Side-chain changes in a nanobody against a mycobacterial DUF4873 protein

The target was a DUF4873 domain-containing protein from the Mycobacteriaceae, possibly a single domain of a longer chain. Its binding site was formed by several strands and an adjoining acidic loop. All binding effects described here were computed from predicted structures, and neither structures nor outcomes were measured.

Target sequence: MTVDETGVFDGAAELDVAGVRCPVRVRLAGHLNPIDGRYHWQGLAYGTPDELQVGKTAQLWIGNRSAAVRLVEMIPSGQLMLSGVGTPPYDLSYGEASSTEPRDPGHGQR

Starting nanobody sequence: QVQLVESGGGLVQAEGSLRLSCLVSGDTIEDGSAGWYRQAPGKQREFVARIAFDDTTSYADSVRGRFTISKDNSKKTLYLQMGSLQPEDTAVYYCRLNSYGKYWGQGTQVTVSS

Here is the predicted structure of the unmutated complex.
Amino acid sequence: MTVDETGVFDGAAELDVAGVRCPVRVRLAGHLNPIDGRYHWQGLAYGTPDELQVGKTAQLWIGNRSAAVRLVEMIPSGQLMLSGVGTPPYDLSYGEASSTEPRDPGHGQR
Amino acid sequence: QVQLVESGGGLVQAEGSLRLSCLVSGDTIEDGSAGWYRQAPGKQREFVARIAFDDTTSYADSVRGRFTISKDNSKKTLYLQMGSLQPEDTAVYYCRLNSYGKYWGQGTQVTVSS
């Protein structure tokens, strides 16, 4: 549930749009915006359901964590652009620095 | 270029079974969501079943318990096992891939006779 070496989170998630949860894959990245002092994050969702409507706010879940996200635009190739402000629902160690192991289900297991 | 090719349709008696296949080329079902829709004559295309990249499945209420969706990532093939078929299952069945892009197959006819 953490970013890779390039600061990109790439993994499984769920979008909750008006109470309907759908599994998606996301690629997300962000930065601390020096103007407002808040973390801004954005990226793409893949595998979105055909009935999804853009222009709405949804809840994005990654594991037990969630955050509000805006459904910005459906790109012509079929990906959904997402954006959020504040703490993202994925683990970050500031500045998009990646951990090498947190996504691997075989690491850190007992 | 992405192509989805359905096969396995045909004519079957009520209570019979069929297995549909959808071969994906040019993209992968491993990173995406894949599924089946159907369209009966004079009706709108309707959702039948979906399997996400994490193997989470969903089914339309009308087919739950009778149909099973599955996939084989190494063969790039999506399957729909249809059992206890009824005349109202008669339709053209379409493969749907929502991966890096979104794609439709050309469809395969399933006809269930009473």

Residues are numbered sequentially along each chain, without an antibody numbering scheme. In the starting model, the binder's CDR2 lay against target strand residues A12, P23, V24 and R25. CDR3 reached target Y46, the loop from G47 to E51, and G78 and Q79, while framework residue Y37 hydrogen-bonded to target D50. Each mutant carried one new binder mutation and was compared with the reference, the best design up to that point.

The mutant D31Y, in CDR1, was predicted to match the reference in affinity. The aspartate had only grazed target R25, whereas the tyrosine packed against it and formed a hydrogen bond. Binder S99 also gained a backbone hydrogen bond to target G47, but binder F53 lost its packing on R25. These changes may have cancelled out, and the starting design remained the reference.

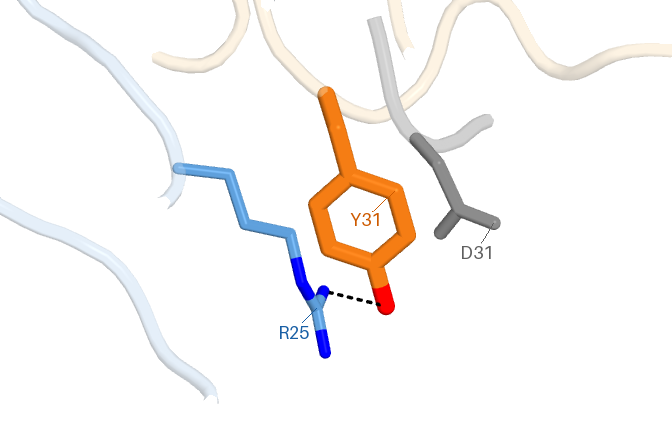
D31Y beside target R25, with the old side chain in gray, the new one in orange and target residues in blue. Here and below, any dashes link polar atoms that lie close in one sampled model; only those that persist from model to model count as bonds in the text.

When the binder took on K102R in CDR3, its predicted engagement with the target was preserved. The lysine had hydrogen-bonded to target T48, formed a salt bridge with D50 and packed on G78. Arginine did the same, and also reached M74 and the G78 backbone. Either long, positive side chain appeared to serve, and K102 was kept.

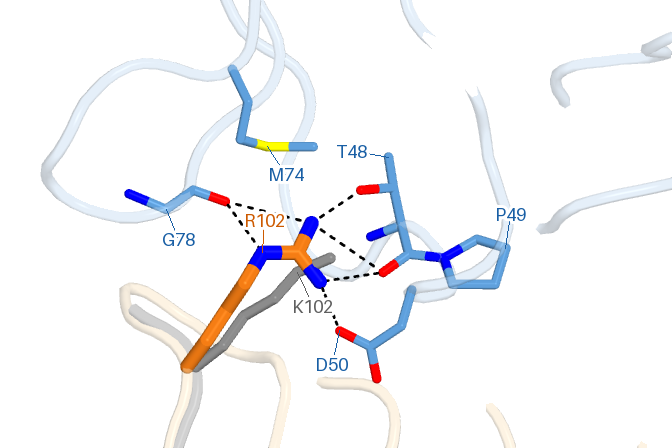
K102R with target T48, P49, D50, M74 and G78.

The predicted outcome for R96H, also in CDR3, was a loss against the reference. The arginine had formed a salt bridge with target D50, and the mutant could not be placed reliably on the target. Histidine is shorter and mostly uncharged at neutral pH, so it probably could not replace that ion pair.

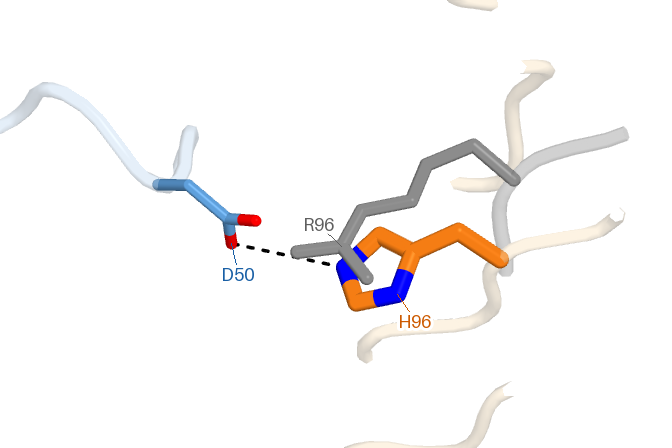
R96H with target D50.

F53Y in CDR2 produced modelled binding about equivalent to that of the reference. The phenylalanine had packed on target A12, V24 and R25, and the tyrosine packed on A12, P23 and V24. Both rings covered much the same patch of strand, and the added hydroxyl found no hydrogen-bonding partner on the target. F53 was retained.

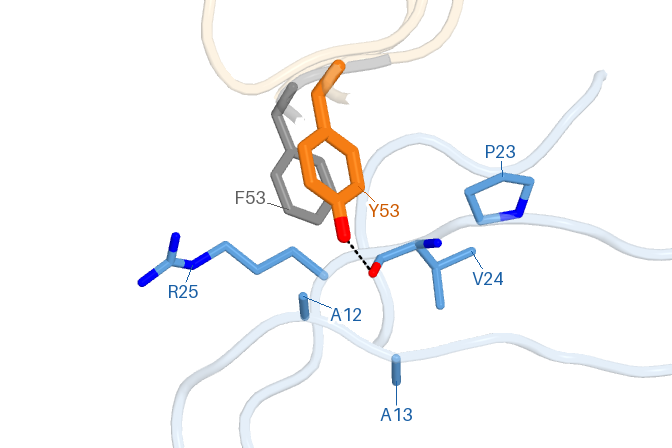
F53Y with target A12, A13, P23, V24 and R25.

With D54L in CDR2, predicted affinity fell below that of the reference. The aspartate had made only glancing contact with target P23, and the leucine mutant had no dependable bound model. A greasy side chain might seem a natural partner for proline, and the contacts did not explain the loss.

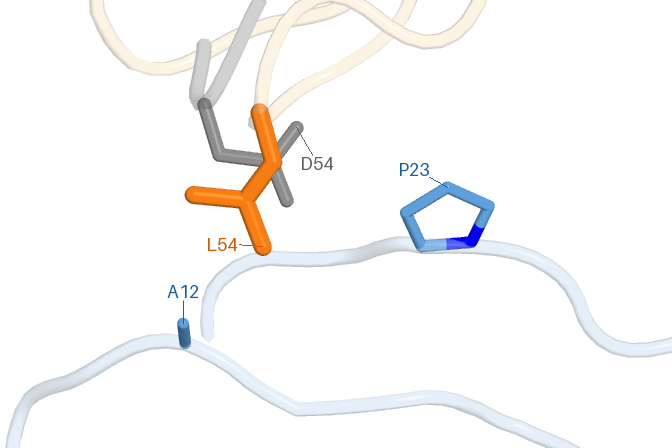
D54L with target A12 and P23.

Were N98R adopted in CDR3, the target was expected to be held more weakly. The asparagine had packed on target G47 and hydrogen-bonded to both D50 and the backbone of T48. No convincing complex emerged with arginine. Although its charge complemented D50, it was probably too long for a place where a compact amide fitted closely against the loop.

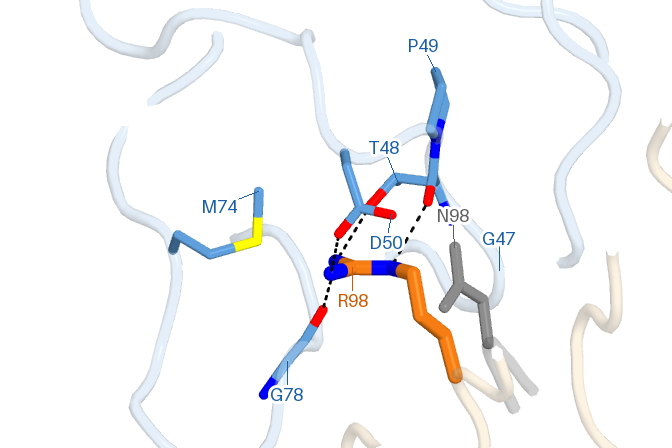
N98R with target G47, T48, P49, D50, M74 and G78.

The mutant S33L, in CDR1, gave a large gain in predicted affinity. The serine had scarcely reached target G47, but leucine packed on both G47 and P49. Elsewhere, binder S99 gained a backbone hydrogen bond to G47, and binder Y100 packed on target Q79. Glycine leaves the backbone exposed and proline offers a nonpolar ring, so leucine plausibly filled a gap over this surface. The mutant became the reference.

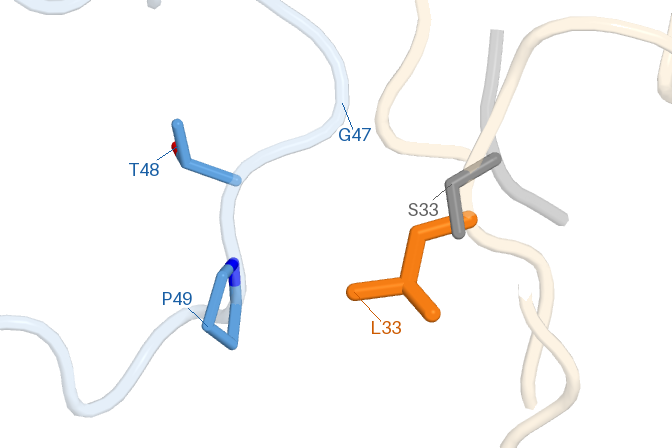
S33L with target G47, T48 and P49.

When this reference took on R96A, its predicted engagement was severely impaired. Alanine removed both the charge and the reach needed for the salt bridge to target D50, and the binding geometry became uncertain. Together with the histidine result, this suggested that the ion pair was an anchor of the interface.

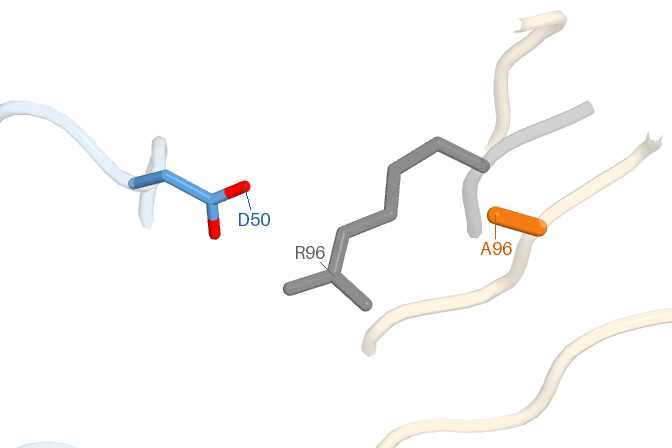
R96A with target D50.

The computed outcome for R50H in CDR2 was essentially a draw. In the reference, binder R50 formed a salt bridge with target E51, while histidine merely brushed P49 and E51. This ion pair evidently mattered less than the one to D50, a reminder that a salt bridge in a model need not contribute much. R50 stayed in place.

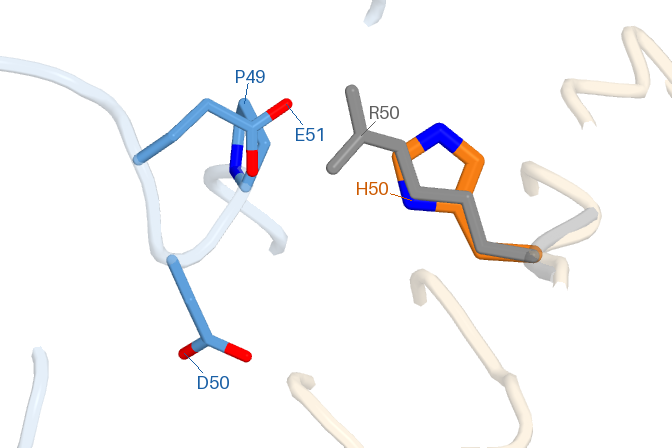
R50H with target P49, D50 and E51.

Y100I in CDR3 produced tighter predicted binding than the reference. The tyrosine had packed on target Y46 and Q79, and had hydrogen-bonded to Q79 through its backbone and side chain. Isoleucine kept only the packing on Y46, and the backbone bond between binder S99 and target G47 also disappeared. The contacts did not account for the gain, though they suggested that the bonds to Q79 were dispensable. The mutation was carried forward with S33L.

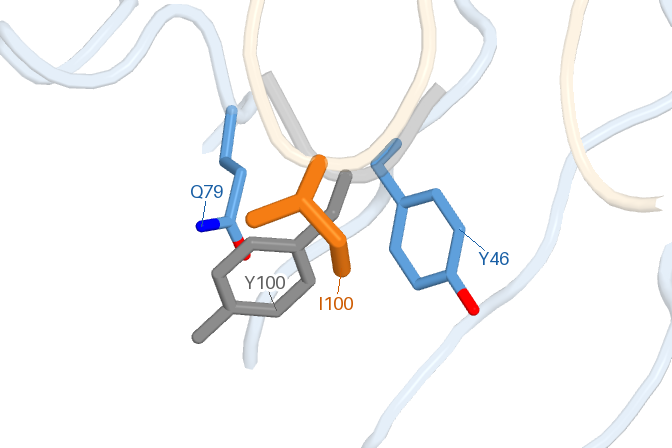
Y100I with target Y46 and Q79.

With K102G, predicted affinity dropped far below that of the new reference. There the lysine hydrogen-bonded to target T48 and packed on G78. Glycine has no side chain to do either, and it may also have loosened CDR3. The mutant found no trustworthy position on the target.

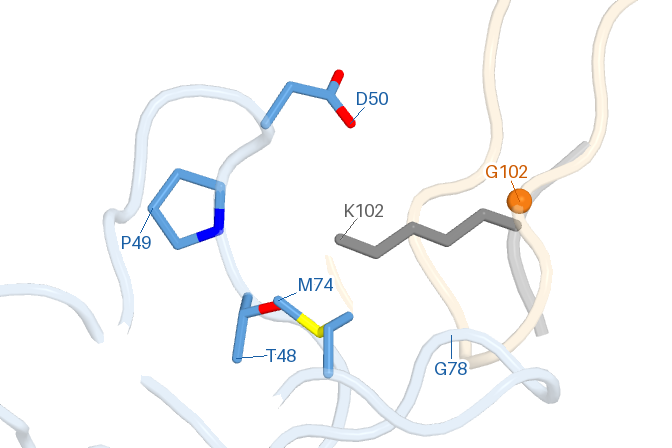
K102G laid onto the reference's pose, with target T48, P49, D50, M74 and G78.

On adopting D54T, the binder was expected to hold the target more tightly. In the current reference, the aspartate packed on target P23 but lay close to the like charge of target E14. Threonine kept the packing and removed the likely repulsion. Leucine, tried on the starting design, had also removed the charge yet fared worse, so a small or polar side chain was probably needed as well. D54T joined the reference.

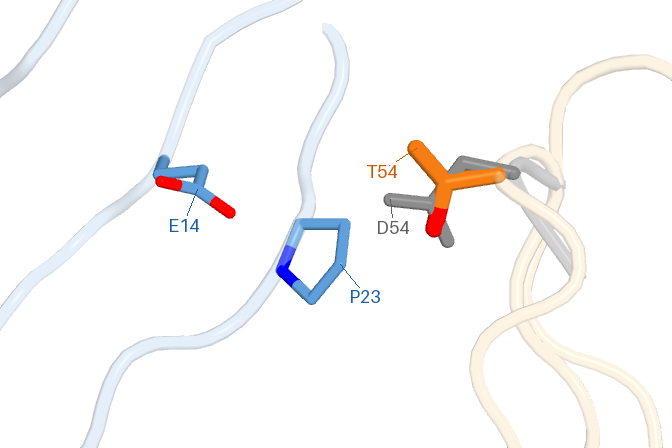
D54T with target E14 and P23.

The mutant D31H showed a loss of predicted affinity. By this stage, binder D31 both packed on target R25 and formed a salt bridge with it. Histidine kept only the packing. Binder Y37 gained packing on target D50, but this apparently did not make up for the missing charge pair.

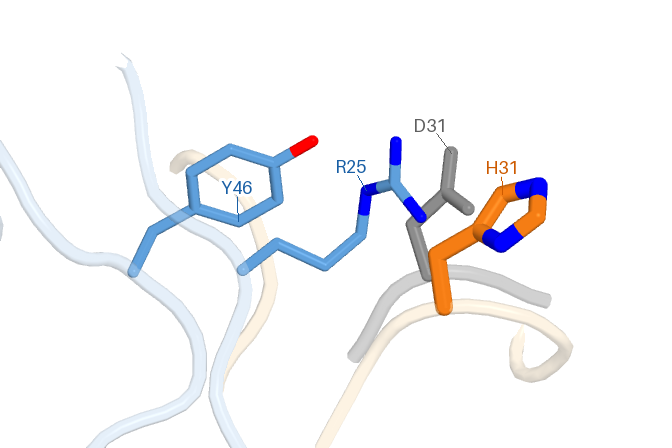
D31H with target R25 and Y46.

When the binder took on L33V, its modelled engagement was greatly impaired. The leucine's packing on target G47 and P49 gave way to a complex with no well-defined arrangement. Valine is nonpolar too, but it is shorter and branches next to the backbone. Since the small serine had also been much poorer than leucine, reach seemed to matter here, and nonpolar character alone was insufficient.

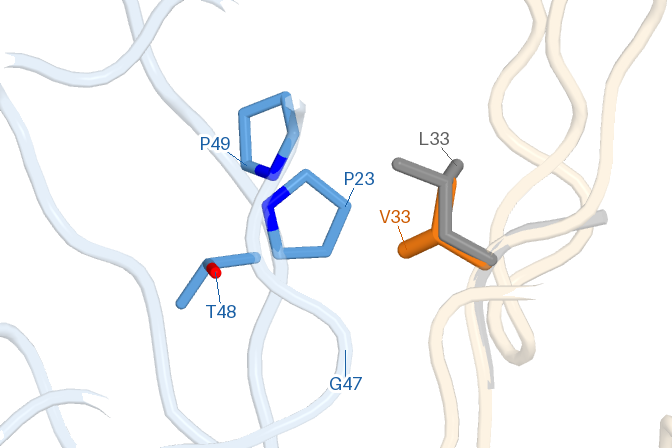
L33V with target P23, G47, T48 and P49.

The predicted outcome for R96F was a heavy loss. Phenylalanine supplied bulk but could not form the salt bridge to target D50, and no reliable bound structure was obtained. Small, aromatic and weakly basic replacements had now all fared worse, which pointed to a need for positive charge on a long side chain.

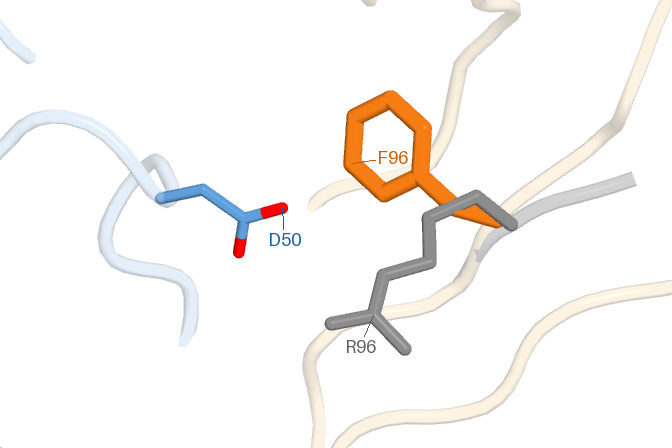
R96F with target D50.

K102V produced much looser predicted binding than the reference. The lysine in this reference hydrogen-bonded to target T48, paired with D50 and packed on G78. With valine, which is short and uncharged, the binder's placement was unresolved. Arginine had been tolerated where glycine and valine were not, consistent with a requirement for length and a positive tip.

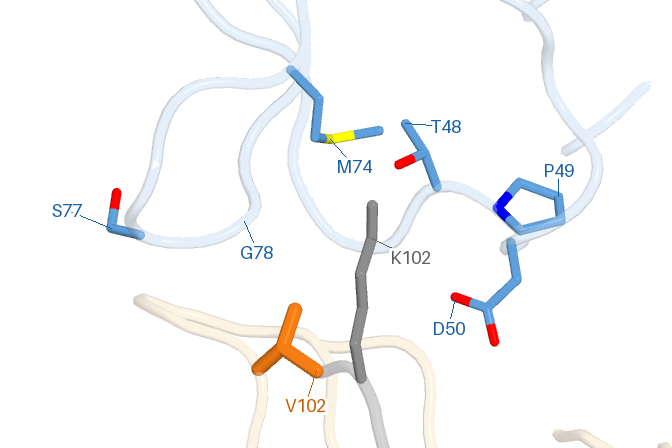
K102V with target T48, P49, D50, M74, S77 and G78.

With D31Y, now made on the reference carrying three mutations, predicted affinity decreased. Tyrosine packed on target R25 but gave up the aspartate's salt bridge. Binder F53 again lost its packing on R25, while binder K102 gained a hydrogen bond to the backbone of target T48. The same mutation had been neutral when D31 hardly contacted R25. Its cost therefore seemed to depend on whether there was an ion pair to lose.

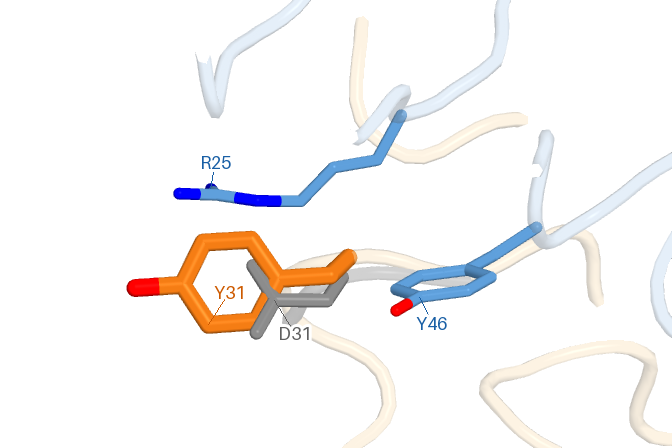
D31Y with target R25 and Y46.

Were S99M adopted in CDR3, the target was predicted to be held more weakly. Serine and methionine alike only skimmed target Y46 and G47, so the larger side chain added no useful packing. Binder I100 gained contact with target Q79, but binder N98 lost its packing on G47. Methionine may have nudged CDR3 out of its close fit, and S99 was kept.

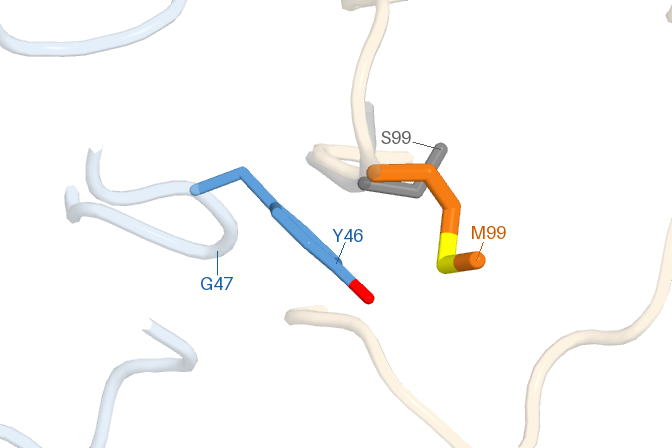
S99M with target Y46 and G47.

The best design overall thus combined S33L, Y100I and D54T. It was predicted to bind far better than the starting nanobody, although its interface was modelled with only moderate confidence.

Final nanobody sequence: QVQLVESGGGLVQAEGSLRLSCLVSGDTIEDGLAGWYRQAPGKQREFVARIAFTDTTSYADSVRGRFTISKDNSKKTLYLQMGSLQPEDTAVYYCRLNSIGKYWGQGTQVTVSS

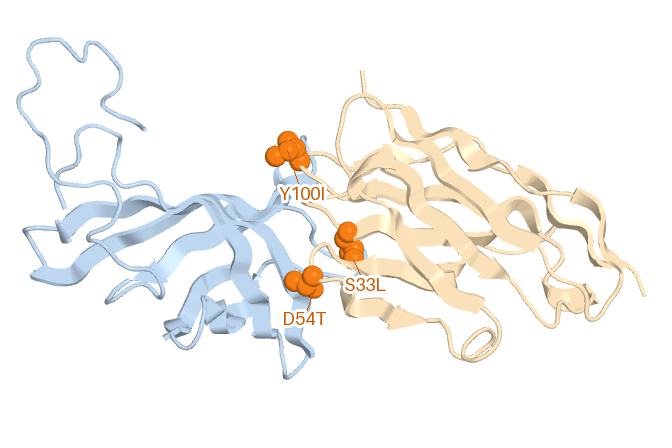
The whole final complex, with the target in pale blue, the binder in pale orange and the side chains that differ from the start as orange spheres.

The predictions favored a binder built around the target's loop from G47 to D50. Target D50 was met by two long, positive side chains, arginine at binder position 96 and lysine at 102, where arginine also served. It also took hydrogen bonds from the compact N98 and from Y37, which was never varied. Target G47 and P49 were best covered by leucine at binder position 33, the largest predicted gain.

Around this core, the predictions favored aspartate at binder position 31 opposite target R25, and the small, neutral threonine at 54 beside P23 and E14. Isoleucine at 100 was preferred to tyrosine against Y46. Either phenylalanine or tyrosine at 53 suited the strand patch, and the contacts with target E51 and Q79 appeared expendable. The changes to avoid were loss of positive charge at binder 96 or 102, a shorter side chain at 33, loss of the acid at 31 once it paired with R25, an acid or leucine at 54, and long side chains at 98 or 99.